Biochemist: The target is a VapC family toxin from a type II toxin-antitoxin system of Pseudomonadota: MMPAVPTFLDSGVLMAAFQGNSEAHALARQIIDDPQREFLLSDLVRLEVLPKAVYHNRTDEVYFYEAVFESALTVASTDPKSVDRALALAKQYGLGAVDACLAEAAITLNAHEFVTTERPSKAYFRLNGTTSTRFISIAELAP

The starting minibinder has 63 residues: MRLERRLRRLRELIAEGRLDLDDPEIREALEGITFTDLFDVAKEFPGRQPVSFIKEFRRRQRR

The predicted pose of the binder on its target:
Amino acid sequence: MMPAVPTFLDSGVLMAAFQGNSEAHALARQIIDDPQREFLLSDLVRLEVLPKAVYHNRTDEVYFYEAVFESALTVASTDPKSVDRALALAKQYGLGAVDACLAEAAITLNAHEFVTTERPSKAYFRLNGTTSTRFISIAELAP
Amino acid sequence: MRLERRLRRLRELIAEGRLDLDDPEIREALEGITFTDLFDVAKEFPGRQPVSFIKEFRRRQRR
Repeated sequence: MMPAVPTFLDSGVLMAAFQGNSEAHALARQIIDDPQREFLLSDLVRLEVLPKAVYHNRTDEVYFYEAVFESALTVASTDPKSVDRALALAKQYGLGAVDACLAEAAITLNAHEFVTTERPSKAYFRLNGTTSTRFISIAELAP
Repeated sequence: MRLERRLRRLRELIAEGRLDLDDPEIREALEGITFTDLFDVAKEFPGRQPVSFIKEFRRRQRR
């Protein structure tokens, strides 16, 4: 059996996997269904995807996210120390607040990959080469 | 086994209320089925029982 690949997912990947008929949807489902990947998530990803689905009574969407979170290897917590580390990243690389917290969580959890639906011009990709975590646009996984 | 045949059999079993992952017929029907395929099938059935079934299936796939 191949070694596990610790993979951090941003909220865009979860949303794309839930439904759609785009290339992003298909790629996101391939990631979610990849048996070699061990998924890493964050409380902030939960905060981004779950509340609106609950508020708008999108029960299928709620169940999808719950299933993904319950099967995750780790869901990072946000606390004052993690925020301080994220602040340092945001200052150094020009990340937005939530992006910095997600990048920090992935790095702290030793994610092999951080997968996002964001385009490669986004600030996440400035972190490549500075840490062992590789920040990847989902589009890079296309055949 | 073709995906269509596996999904058809799975729908039949779920419609009969068979949601036990230790059931040999369930395990056979789920062979090669992905979490997202199972999720799409389970959405066809009302109630919370399919949700628990999907979550446990996903959990077991991680082994």

Where do they meet?

Structural biologist: Binder helices 3 and 4 cover a mostly helical site, where target Ile32, Tyr63, Phe64 and Ala67 offer nonpolar surface among acidic Asp33, Asp60, Glu66 and Glu70. None of these binders has been made or assayed; structures and outcomes alike are computed.

Biochemist: Is F35I/T36R/R48F favourable for binding?

Structural biologist: No, it is predicted to be highly unfavourable. Originally, binder Phe35 touches target Ile32, Phe64 and Ala67, binder Thr36 hydrogen-bonds to target Asp33, and binder Arg48 rests on target Tyr63. The variant cannot be placed reliably, so its contacts offer no explanation.

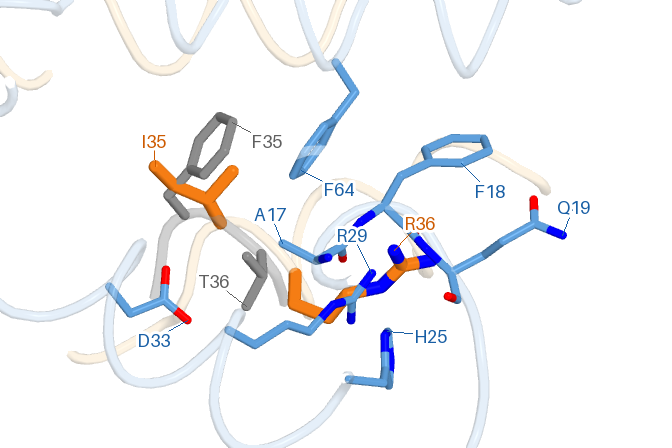
T36R and F35I overlaid on the earlier pose, with old side chains gray, new ones orange, and target residues, including Arg29, Asp33 and Phe64, blue. The close-ups each come from a single predicted structure, whose polar contacts are dashed; the discussion ignores those that don't recur across predictions.

Biochemist: True or false: M1S/P50T/V51D strengthens binding.

Structural biologist: True, predicted binding improves, making this the current lead. Binder positions 1 and 50 have no lasting contact before or after. Binder Asp51 lies against target Tyr63, as valine did, but brings negative charge near target Glu66. These contacts don't explain the gain.

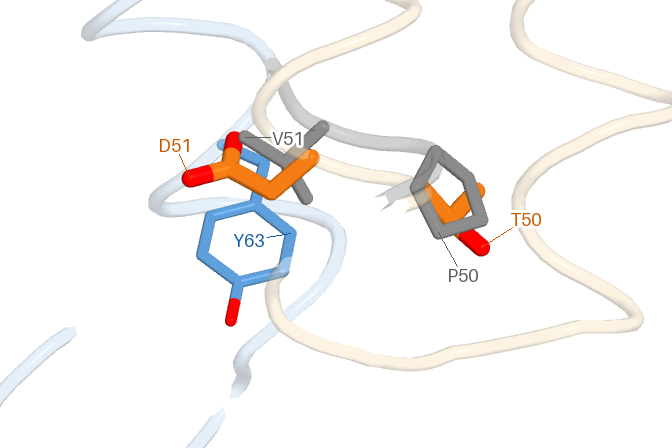
V51D and P50T with target Tyr63.

Biochemist: Would F39W/D40W/K55N mature affinity?

Structural biologist: No, it erodes predicted affinity. Binder Trp39 adds target Tyr63 to the phenylalanine's contacts, but Trp40 trades a salt bridge with target Arg29 for packing against target Phe18. Binder Asn55 loses the lysine's bridges to target Glu66 and Glu70. The lost charge pairs may outweigh the added packing.

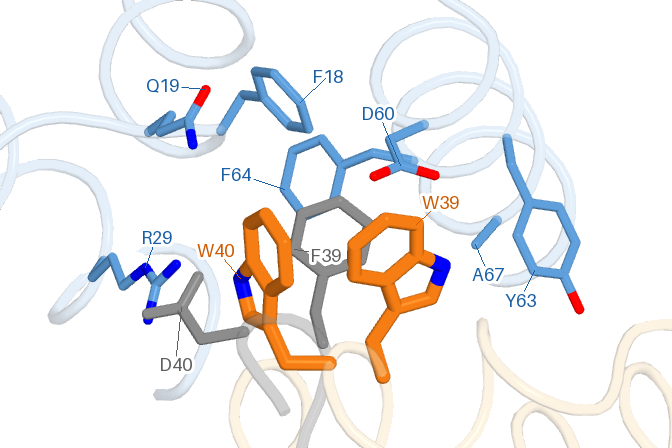
F39W and D40W with target Phe18, Arg29, Tyr63 and Phe64.

Biochemist: With F39L/D51K/K55M, is binding tightened or loosened?

Structural biologist: Seemingly neither, in the model, so the current lead stays. The pose shifts, and binder Leu39 keeps target Phe64 while exchanging Phe18 and Asp60 for Ala67. Binder Met55 cannot form salt bridges, but Lys51 now pairs with target Glu70, perhaps compensating.

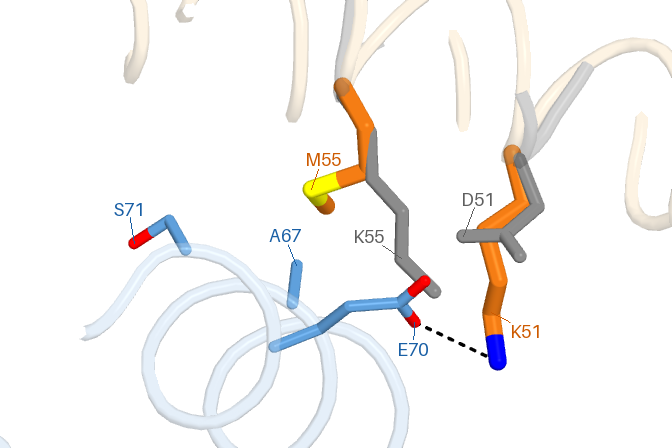
K55M and D51K with target Ala67, Glu70 and Ser71, the old binder overlaid on the new pose.

Biochemist: How would D40R/K43H/D51Q change engagement?

Structural biologist: It greatly weakens predicted engagement. Binder His43 meets target Asp60 and Tyr63, and binder Gln51 stays on that tyrosine. However, reversing binder Asp40's charge removes its bridge to target Arg29, which pairs with binder Asp37 in a shifted pose. Binder Lys55 also loses target Glu66. Disturbed charge pairing may contribute.

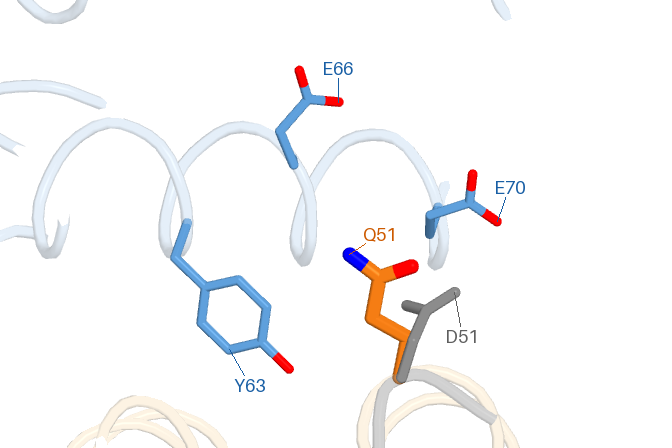
D51Q with target Tyr63, Glu66 and Glu70, the old binder overlaid on the new pose.

Biochemist: If I introduce F39Y/R58L/R62Y, does binding go down?

Structural biologist: Yes, predicted binding drops sharply. In the current lead, binder Arg58 hydrogen-bonds to target Ser71 and the Ile32 backbone, and binder Arg62 to the target backbone at Asp34 and Arg37. Removing both arginines could be costly, but no dependable pose emerges to support that.

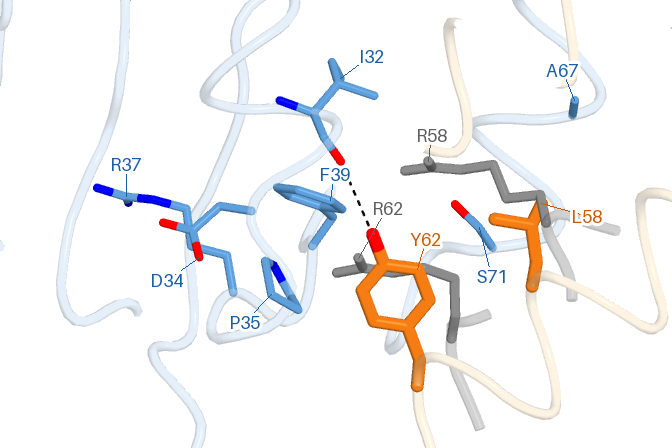
R62Y and R58L with target Ile32, Asp34, Arg37 and Ser71.

Biochemist: Is D51L/R58K a favourable change?

Structural biologist: Yes, strongly favourable by prediction, and it becomes the current lead. Binder Leu51 removes the like charge beside target Glu66 and spreads across target Tyr63, Glu66 and Ala67. Binder Lys58 bonds to the target backbone at Asp34 and Arg37 instead of Ile32. The pose shifts, moving binder Phe35 from target Phe64 to target Phe39, Val68 and Ser71. Either mutation, or both, could be responsible.

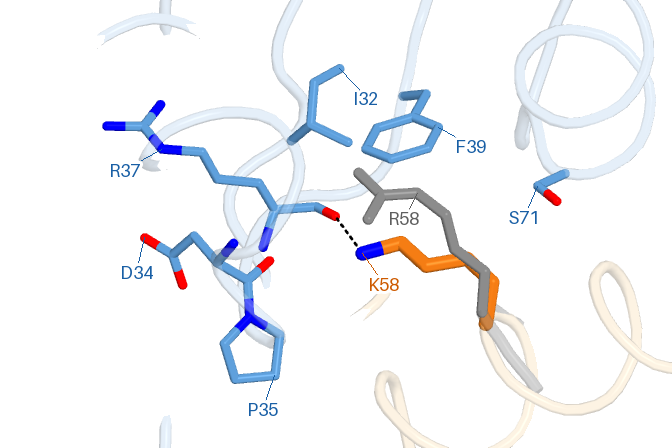
R58K with target Ile32, Asp34, Arg37 and Phe39, the old binder overlaid on the new pose.

Biochemist: True or false: F35L/K43R strengthens binding.

Structural biologist: False; modelled binding gets weaker. Binder Leu35 keeps its backbone bond to target Asp33, but of the ring's packing partners retains only target Ile32. Binder Arg43 adds target Asp60 alongside Tyr63. Leucine may be too small to replace the ring, though this round doesn't isolate it.

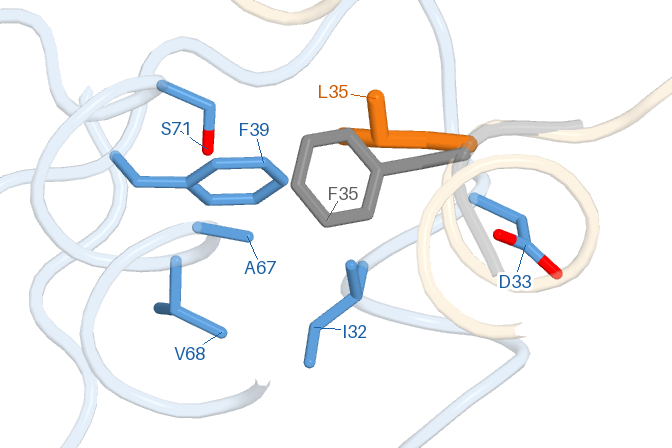
F35L with target Ile32, Phe39, Val68 and Ser71.

Biochemist: Would K43Y count as affinity-maturing?

Structural biologist: No, computed affinity stays flat, and the lysine is kept. The side chain moves from target Tyr63 to Asp60. Binder Arg62 gains a bridge to target Glu38 while binder Arg48 loses one to target Glu70, possibly an even trade.

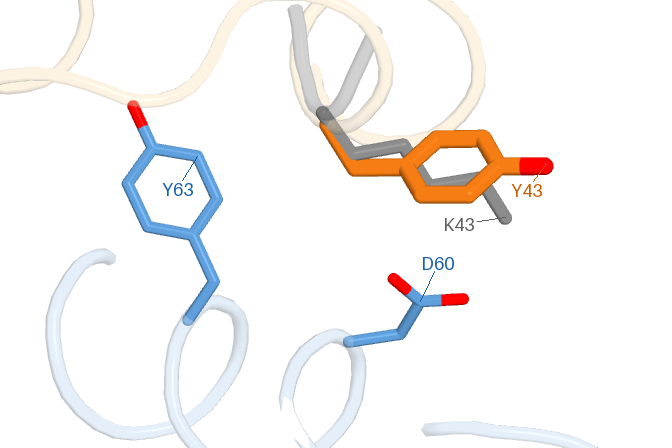
K43Y with target Asp60 and Tyr63.

Biochemist: Does R48D tighten or loosen binding?

Structural biologist: It loosens it greatly, going by the prediction. Binder Arg48 pairs with target Glu70, whereas aspartate finds no stable partner and is probably repelled by this acidic surface. Binder Phe35 also loses target Phe39, Val68 and Ser71.

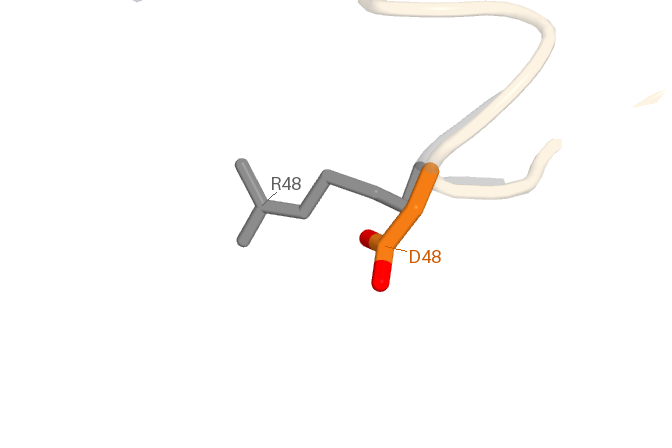
R48D, the old binder overlaid on the new pose, with no target residue near enough to draw.

Biochemist: What would T34N/T36Y/K55H do to engagement?

Structural biologist: Weaken it severely, in the model. Binder Thr34 and Thr36 both hydrogen-bond to target Asp33; their replacements merely touch it. Binder Tyr36 and His55 bond to the target backbone at Ala17 and Glu70, respectively, but binder Asp40 loses its bridge to target Arg29. Small hydroxyl side chains seem better suited around that target aspartate.

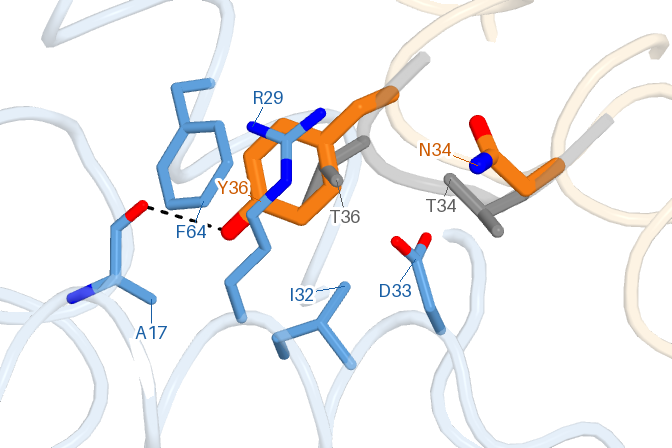
T36Y and T34N with target Ala17, Arg29 and Asp33.

Biochemist: So with F39V, does binding go down?

Structural biologist: No, predicted binding goes up, and Val39 joins the current lead. It keeps the ring's contacts with target Tyr63 and Phe64 and adds Ala67. Binder Ala42 now touches target Tyr63, and binder Thr50 hydrogen-bonds to it. The smaller side chain plausibly lets its neighbours settle closer.

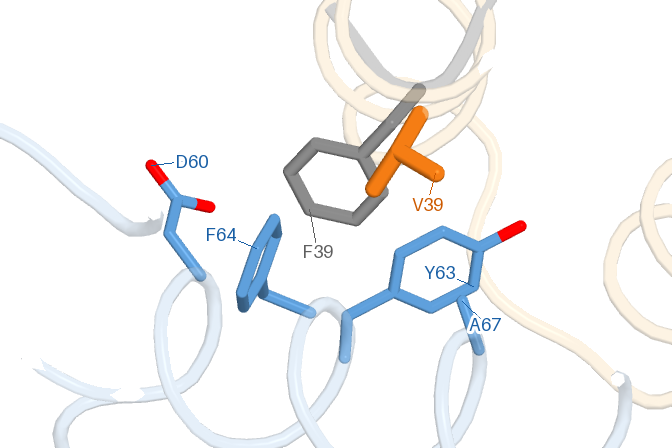
F39V with target Tyr63, Phe64 and Ala67.

Biochemist: Could you say whether R63V is favourable?

Structural biologist: It is predicted to be neutral, and isn't carried forward. The binder's terminal Arg63 only grazes target Met1, and valine makes no persistent contact, so little seems at stake.

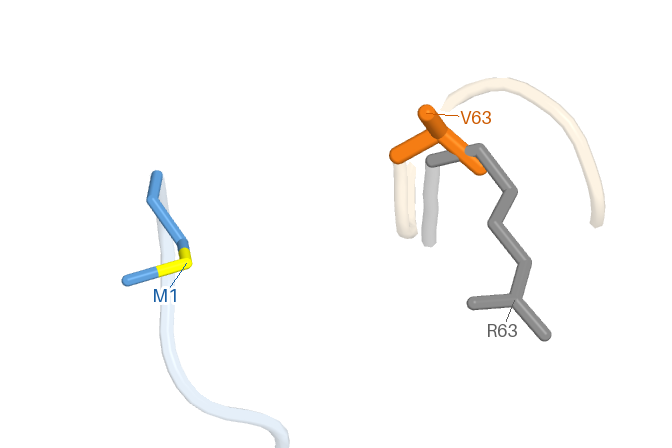
R63V with target Met1.

Biochemist: True or false: L51G/Q61N improves binding.

Structural biologist: False; binding is expected to be much weaker. Binder Gly51 loses all the leucine's packing on target Tyr63, Glu66 and Ala67, and glycine may also destabilize the helix. Binder Asn61 scarcely reaches target Pro35, where glutamine rested, and binder Thr50 loses its hydrogen bond. Both mutations may contribute.

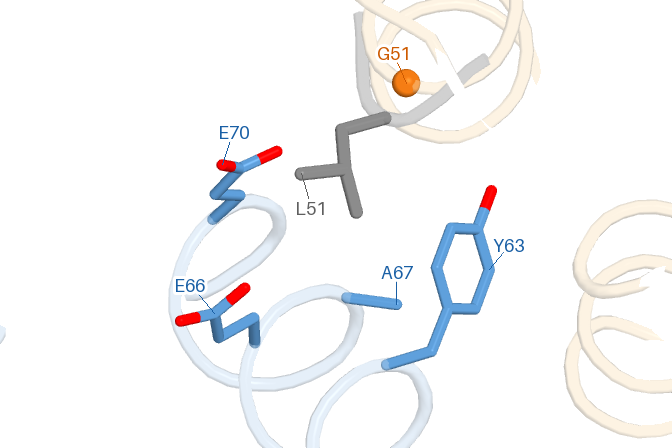
L51G with target Tyr63, Glu66 and Ala67.

Biochemist: Would F35Y/T36A/L51W mature affinity?

Structural biologist: No, it badly erodes computed affinity. It enlarges binder Phe35 and Leu51, both already nestled against the target, and removes the Thr36 hydroxyl that bonds to target Asp33. Crowding and lost bonding are only guesses, since the variant has no trustworthy pose.

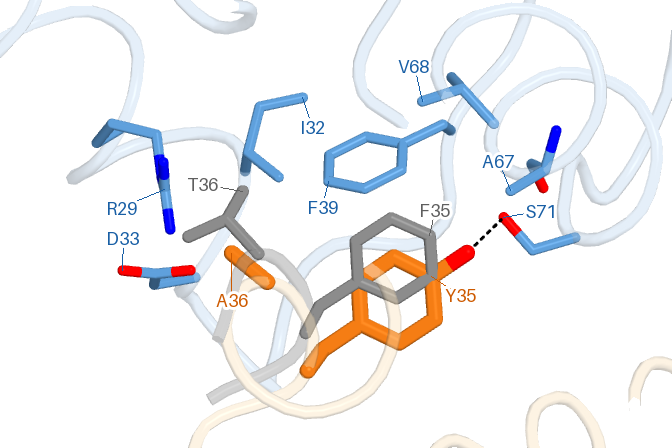
F35Y and T36A with target Ile32, Asp33 and Phe39.

Biochemist: With K43P/K58R, is binding tighter or looser?

Structural biologist: Much looser, by the look of the model. Binder Pro43 still touches target Asp60 and Tyr63, but loses the lysine's salt bridge and may distort helix 3. Binder Arg58 adds bonds to the target backbone at Ile32 and Asp34, yet leaves Ser71. The two effects can't be separated.

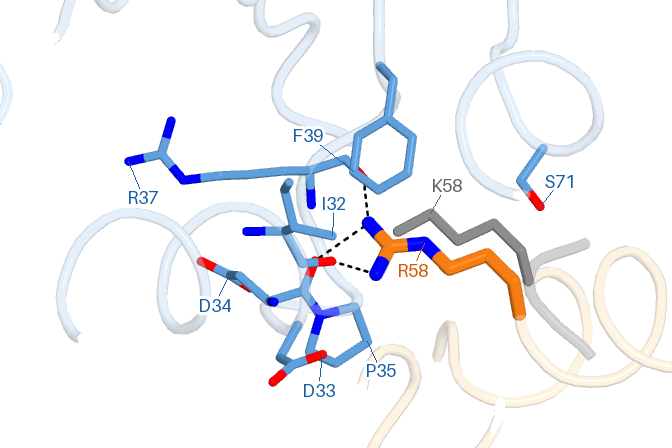
K58R with target Ile32, Asp34, Arg37 and Ser71.

Biochemist: Which design is best overall?

Structural biologist: The one carrying M1S/F39V/P50T/V51L/R58K, predicted to bind far better than the start, with a confidently modelled interface: SRLERRLRRLRELIAEGRLDLDDPEIREALEGITFTDLVDVAKEFPGRQTLSFIKEFKRRQRR

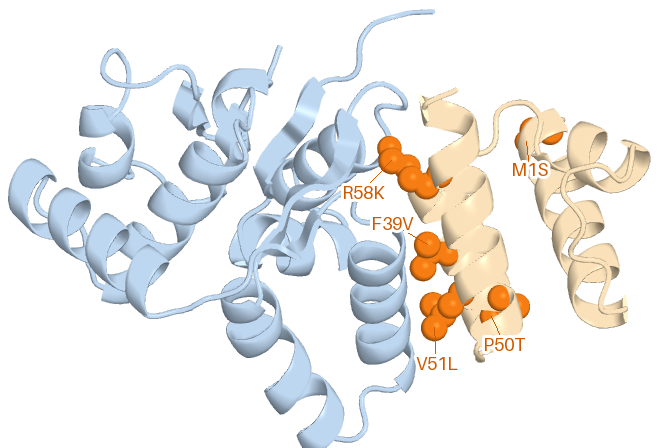
The final complex, target pale blue and binder pale orange, with side chains that differ from the start as orange spheres.

Biochemist: What does this target want from a binder?

Structural biologist: The predictions favour a nonpolar centre of well-matched sizes: binder Phe35 against target Ile32, Phe39 and Val68, with compact binder Val39 and aliphatic Leu51 against target Tyr63 and Ala67. Around it they favour binder threonines at 34 and 36 for target Asp33, and at 50 for target Tyr63, plus binder Lys58 reaching the target backbone. Positive binder side chains at 43, 48, 55 and 62 face the acidic rim, although 43 tolerates tyrosine, while binder Asp40 complements target Arg29.

The clearest thing to avoid is aspartate at binder position 48. Less certainly, because those mutations come in combinations, the predictions discourage replacing binder Phe35, Thr36 or Asp40, or putting glycine or proline at 51 or 43, respectively, within the contacting helices.